# Substitutions in a minibinder against a YecA family protein

The target is a YecA family protein from Gammaproteobacteria.

Target sequence: MSELPDYEEITRCLGAGVGPEAAAEAHGTLCGLLCAAADDLPGAWIHNTLADAQENPRQLPVNARRTLEALYERSLTSLEGQQMSFAPLLPDDRSALPKRTSALAGWCQGFLYGLAVRGLREFSELDGEIREFLEDMVEISRAELEVEELPSEADETAYAELVEYVRVGVQLMYETVNRGRAVSQSDLIH

Starting binder: MSKSERIDKIVDEFVEKYDKLKKKIRKIRKDIINEDDEEKIKELKEERQDLRSDFFMEFLDELDKQ

Folding the sequences together gives this model.
């Protein structure tokens, strides 16, 4: 019935003047909040996302809230599924690589923000794999400086590998939080 | 100060810093869109990266302390 809104639809939803990374940043923030087990979703996230678009609030589409609700529902469903269907919201392959890389950086920034707002208590003792993943997210958020304007096939491959890394790492983090303290299950087995 | 009170304070400070960072990033994005000089665009992009990098390095430092 409802389709997952694509990058351009979410960008239009946020309105003119928000910049090319806003949709990615909004989706990253949502996923960080989900990985931090935030309990005020989707309302607080939608409110903050639309407030951040406030440079021209009268230009926001009438159905902006419904579109963001659809993104929330699809993201939650994907992360809870066992089929690894989760994907970060990014411009499609017809967009220039610098735009896609900038959007991926924005996505990672949003993700780290969502974690920080709700997740410091949850991740106060980081395991080494999660810590390493978060450090890599910071590096990806800075990747804008390493993308050439005329991309090669190697640049396209590197971008795709980074997107896959983010996709898998976010799924793993979500499962770690939502398995209800996998440590308890491990203690039982051992 | 209790450990719970320390965490609450750190979270509040981080949220406030991010809100300020978002406003600065939004202004820089607007300035880049309106700028024609490639060298000034480079400077603005570099400023944006420095702001982002400083913010997230502080976040990672706080996670390591926990």

All structures and binding outcomes described here come from computation, not measurement.

## V11M/Y18F/F59V

The first candidate changes Val11 and Tyr18 in the binder's first helix and Phe59 in its second. None has an assignable contact, because the starting design cannot be placed reliably on the target. Following these substitutions, the target is predicted to be bound less well, and the starting design remains the incumbent. The candidate's placement is also uncertain, so contacts cannot explain the decline.

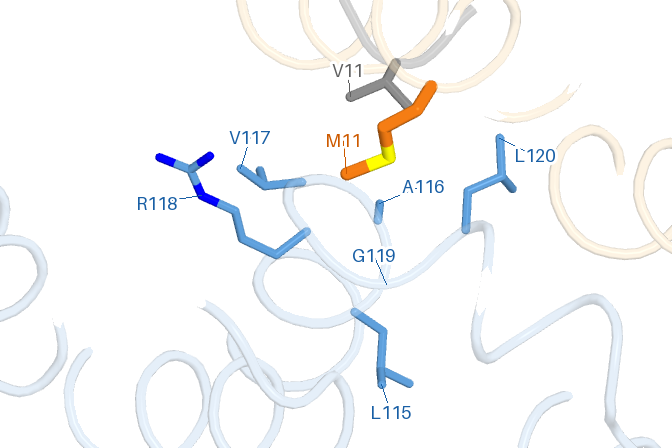
V11M near target residues Leu115 to Leu120, with the old side chain in gray, the new one in orange and the target in blue. Only one of the repeated predictions is pictured each time, with dashes for its possible hydrogen bonds; only those that persist from model to model count as bonds in the text.

## Y18L/L60F

This candidate replaces Tyr18 in helix 1 and Leu60 in helix 2, neither of which has a defined partner. The variant is predicted to bind better and becomes the incumbent.

A well-defined complex now emerges. Leu18 rests against the target's Tyr113, Ala116 and Val117. Phe60 lies against the target's Arg131, Leu134 and Glu135, with a backbone hydrogen bond to Arg131. Each helix plausibly gains a hydrophobic anchor, although the two contributions cannot be separated.

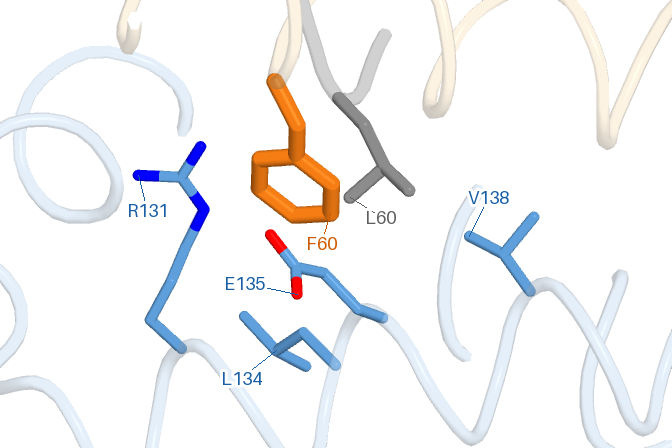
L60F beside target residues Arg131, Leu134, Glu135 and Val138.

## L18R/D64E

Binder Leu18 occupies the target's Tyr113, Ala116 and Val117 patch, while Asp64 in helix 2 forms a salt bridge with target Arg131 and lies near the like-charged Glu135. With L18R/D64E, the binder's predicted grip is greatly loosened, and the candidate is dropped.

No dependable binding mode remains. Placing a charged arginine on a largely nonpolar patch is the likelier cause, but the longer acid at position 64 may also contribute.

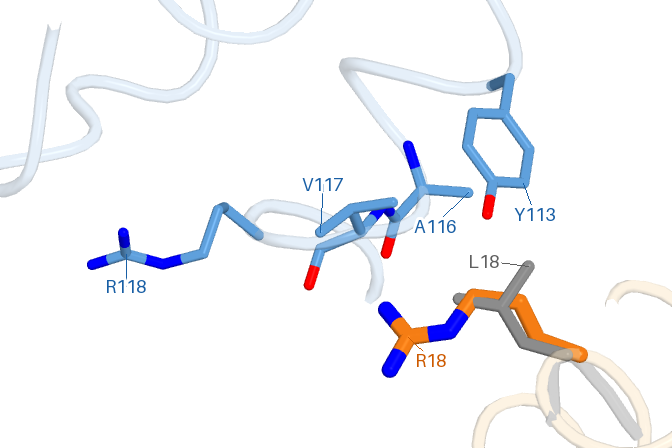
L18R laid onto the earlier design's pose, with target residues Tyr113, Ala116, Val117 and Arg118.

## D12P

Asp12, in binder helix 1, forms a salt bridge with target Arg121. After D12P, the target is expected to be bound more weakly, so the incumbent stands. The variant has no reliable placement. Proline removes the charge and lacks the backbone NH that a helix needs for hydrogen bonding, so it probably disturbs both the bridge and the helix carrying it.

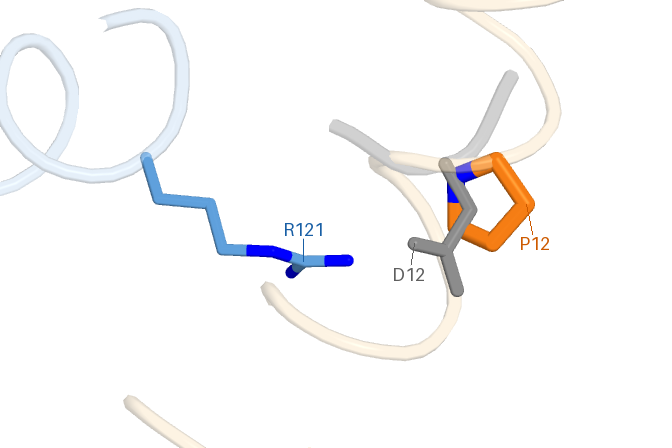
D12P laid onto the earlier design's pose, with target Arg121.

## D8N/R29G

Both positions lie in helix 1. Asp8 pairs with target Arg121, and Arg29 contacts target Asp52 and hydrogen-bonds to its backbone. The D8N/R29G variant is predicted to bind about as well as the incumbent and is not carried forward.

Asn8 keeps a hydrogen bond to Arg121, whereas Gly29 has no persistent partner. The binder shifts: its Lys22 and Arg26 reach target Asp52, and its Arg48 bridges to target Glu144. Among the losses is the contact between binder Leu18 and target Val117. These exchanges appear to balance.

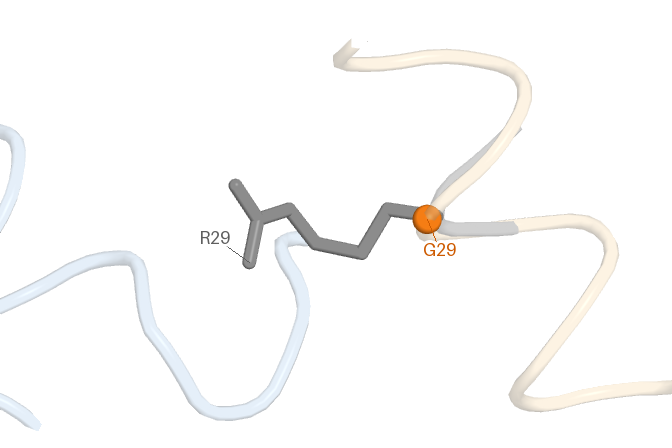
R29G with the old binder laid onto the new pose, where no target residue is close enough to be drawn.

## R29G/R48L/D64S

Binder Arg29 contacts target Asp52, Arg48 in helix 2 grazes target Glu21, and Asp64 pairs with target Arg131. Changing all three loosens the modelled grip, and the candidate is discarded.

Its position on the target is unresolved. Because R29G was tolerated alongside D8N, suspicion falls more on removing the charges at positions 48 and 64, though neither change is tested alone.

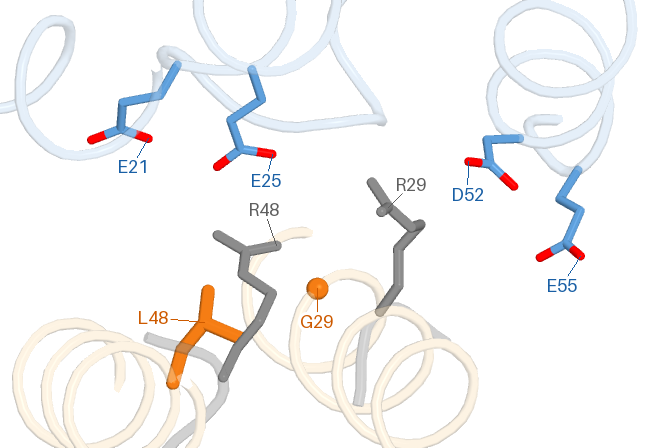
R29G and R48L with target residues Glu21, Glu25, Asp52 and Glu55.

## R52F

Arg52, in binder helix 2, forms a salt bridge with target Glu25 and both touches and hydrogen-bonds to target Gln109. Following R52F, the target is predicted to be bound more tightly, making this candidate the incumbent.

Phe52 lies against the target's Gln109 and Tyr113. Meanwhile, binder Arg48 takes over the bridge to Glu25, and binder Lys45 pairs with target Glu21. The ring probably extends the hydrophobic contact around Tyr113 while neighboring basic residues satisfy the acids.

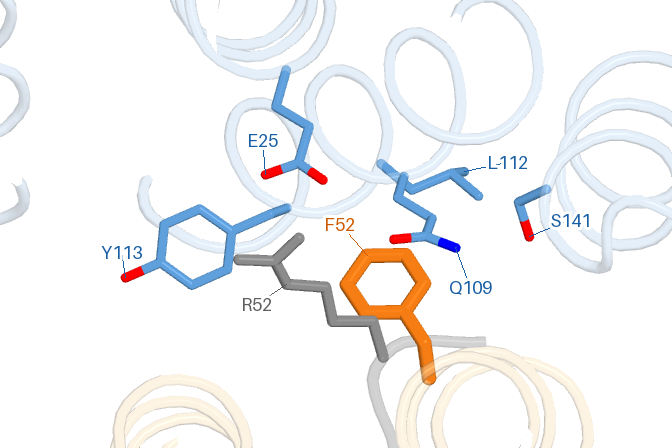
R52F among target residues Glu25, Gln109, Leu112, Tyr113 and Ser141.

## D8W

This substitution puts tryptophan in place of binder Asp8, a salt-bridge partner of target Arg121. The variant is computed to bind worse and is set aside.

Trp8 still touches Arg121, but the bridge is gone, as is the distant contact between binder Ile33 and target Gly17. Together with the tolerated asparagine, this suggests that a small hydrogen-bond acceptor suits the position better than a bulky ring.

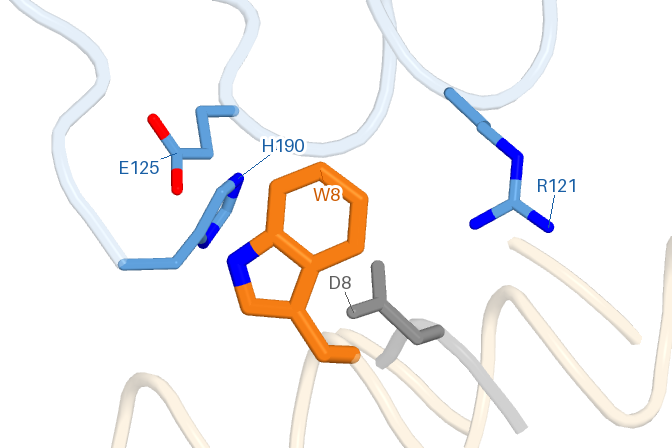
D8W with target residues Arg121, Glu125 and His190.

## Q49A

Gln49, in binder helix 2, rests against target Arg142. Shortening it to alanine tightens the predicted grip, and the substitution is kept.

Ala49 retains the contact and adds a backbone hydrogen bond with Arg142. Binder Ser53 loses its hydrogen bond to that arginine, while binder Phe59 gains contact with target Phe123. A small, helix-favoring residue may let helix 2 settle more closely against the target.

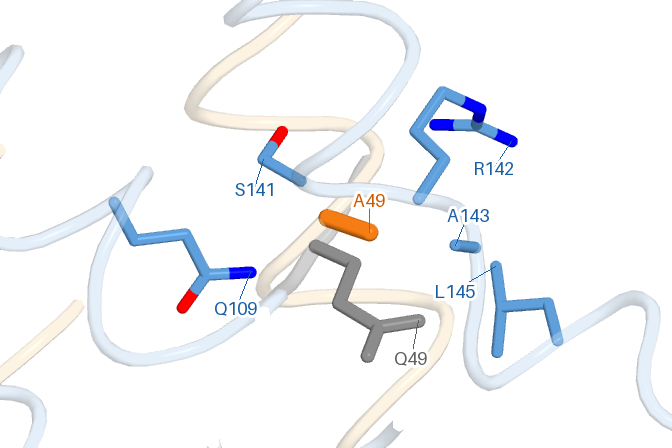
Q49A with target residues Gln109, Ser141, Arg142, Ala143 and Leu145.

## V11L

Binder Val11 sits against the target's Leu120 and Arg121. After V11L, the target is expected to be bound less well, and valine is retained.

Leu11 touches only Arg121, and binder Leu18 loses target Val117. The longer side chain may displace helix 1 from the surface, so added hydrophobic bulk does not yield added contact.

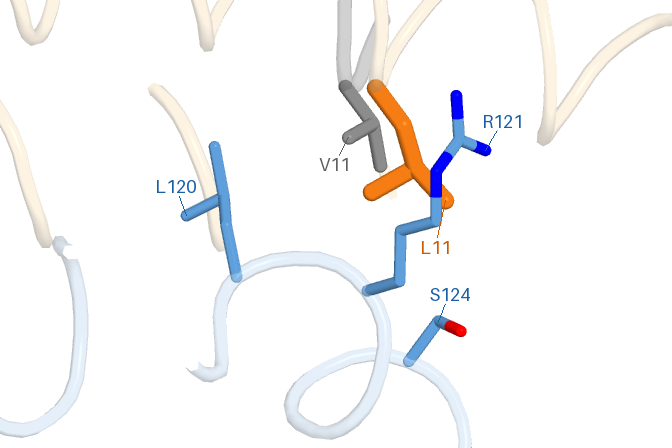
V11L with target residues Leu120, Arg121 and Ser124.

## F60Y

In the incumbent, Phe60 contacts the target's Phe123, Arg131, Leu134 and Glu135 and makes a backbone hydrogen bond to Arg131. The F60Y variant is predicted to bind more weakly and is not adopted.

Tyr60 keeps Arg131 and Glu135 but loses the hydrogen bond and both hydrophobic partners, Phe123 and Leu134. The added hydroxyl probably prevents the ring from seating in the nonpolar part of the site.

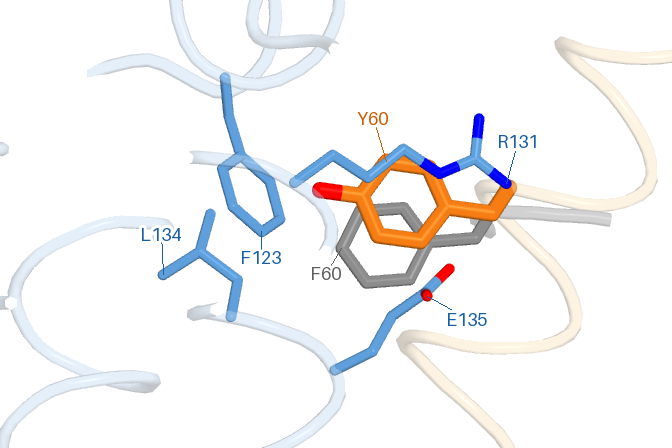
F60Y with target residues Phe123, Arg131, Leu134 and Glu135.

## F60H

Histidine next replaces the same binder phenylalanine, which spans target Phe123, Arg131, Leu134 and Glu135. The modelled grip is loosened, and Phe60 stays.

His60 touches only Arg131. Elsewhere, binder Ser53 regains its hydrogen bond to target Arg142 and Phe59 reaches target Ser124, but binder Glu46 approaches the like-charged target Glu144. As with tyrosine, a more polar ring appears to be a poor match for the site.

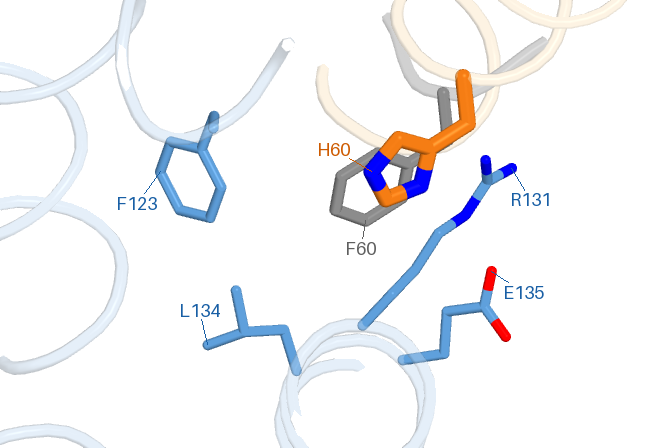
F60H with target residues Phe123, Arg131, Leu134 and Glu135.

## L18M/I33K

Binder Leu18 covers the target's Tyr113, Ala116 and Val117, and Ile33, further along helix 1, touches the target's Gly17 and Val18. Following L18M/I33K, the target is predicted to be bound less tightly, leaving the incumbent in place.

Met18 loses Val117 and Lys33 loses Val18. On helix 2, binder Phe56, Phe59 and Phe60 all lose contact with target Phe123. Branched aliphatic residues on helix 1 may therefore help position the whole binder, although either substitution could be responsible.

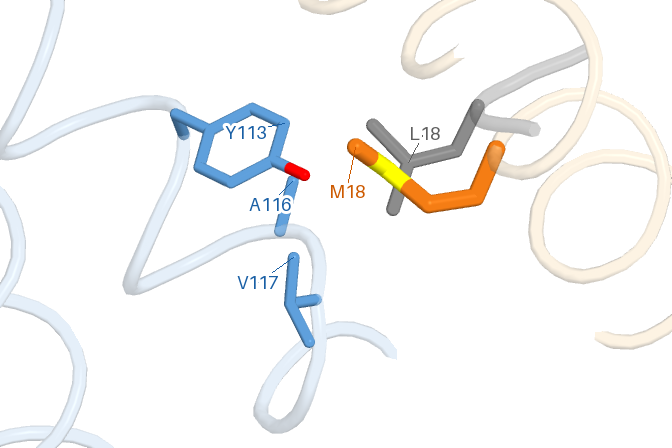
L18M with target residues Tyr113, Ala116 and Val117.

## F59I/F60T

Binder Phe59 contacts the target's Leu120 and Phe123, and its neighbor Phe60 fills the site between Phe123 and Glu135. The F59I/F60T variant is predicted to bind far worse and is dropped.

It can no longer be placed with any certainty. Removing both rings probably strips away much of the hydrophobic contact around target Phe123, and both replacements are beta-branched, which is less favorable in a helix.

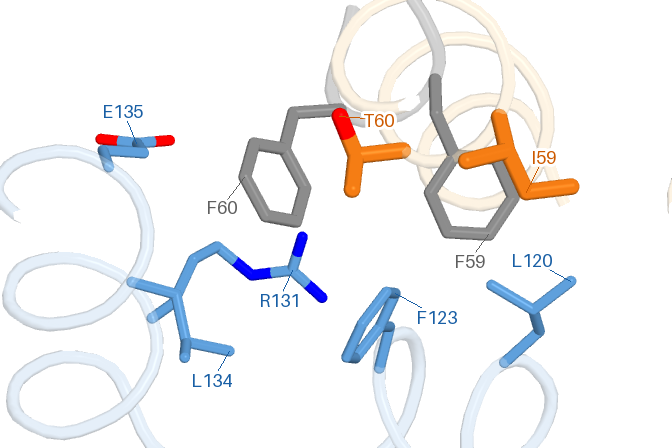
F59I and F60T with target residues Leu120, Phe123, Arg131, Leu134 and Glu135.

## D19I/R26N/K30D

All three positions lie in helix 1. Asp19 has no persistent partner, Arg26 forms a salt bridge with target Asp52, and Lys30 brushes target Glu55. The combination tightens the predicted grip and becomes the incumbent.

The new residues touch little: Ile19 grazes target Val117, Asn26 grazes Asp52, and Asp30 has no lasting contact. However, binder Val11 gains target Gly119, Val15 gains Val117, and Asp12 bridges to Arg121. Salt bridges from binder Arg29 and Arg48 to target Glu25, and from Lys45 to target Glu21, disappear. Helix 1 may seat better along target residues 117 to 121, but no single substitution can be credited.

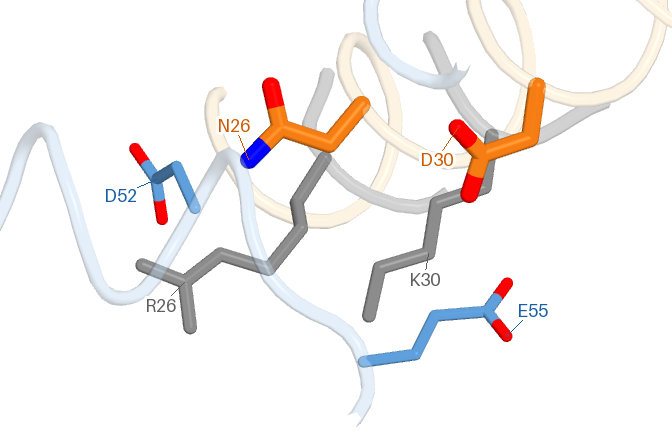
R26N and K30D with target residues Asp52 and Glu55.

## What the target wants from a binder

The best design carries Y18L/D19I/R26N/K30D/Q49A/R52F/L60F. It is predicted to bind far better than the starting design, with a well-defined interface.

Final binder: MSKSERIDKIVDEFVEKLIKLKKKINKIRDDIINEDDEEKIKELKEERADLFSDFFMEFFDELDKQ

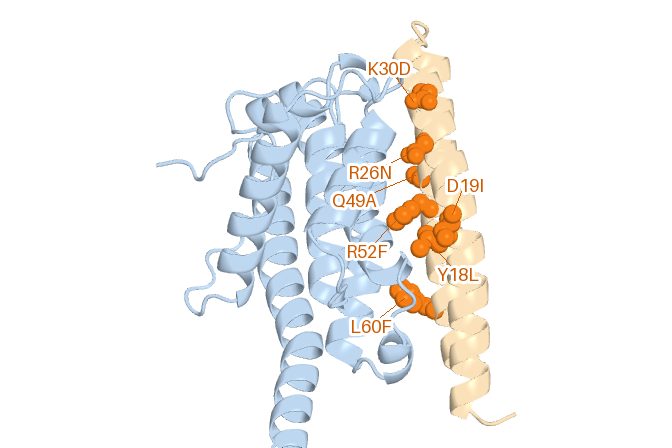
The final complex, with the target in pale blue, the binder in pale orange and side chains that differ from the start as orange spheres.

The predictions favor a hydrophobic face spread across both binder helices. On helix 1, leucine at position 18 covers the target's Tyr113, Ala116 and Val117, supported by valines at 11 and 15, and isoleucine at 33 meets target Val18. On helix 2, phenylalanine at 52 lies against the target's Gln109 and Leu112, while Phe56 contacts Leu112, Ala116 and Val138. Binder Phe59, Phe60 and Leu63 gather around target Phe123, with Phe60 also reaching Leu134. Position 49 favors a small alanine beside target Arg142.

Complementary charges border this face. Binder Asp8 and Asp12 pair with target Arg121, Asp50 with Arg142, and Asp64 with Arg131. Binder Lys22 pairs with target Glu25, and Lys45 and Arg48 with Glu144. Several salt bridges are traded away during improvements, so not every pair appears essential.

The predictions disfavor more polar rings at position 60, larger side chains at 8 and 11, and proline at 12. On the less direct evidence of combined substitutions, they also argue against placing charges at 18 or 33 and against removing both rings at 59 and 60.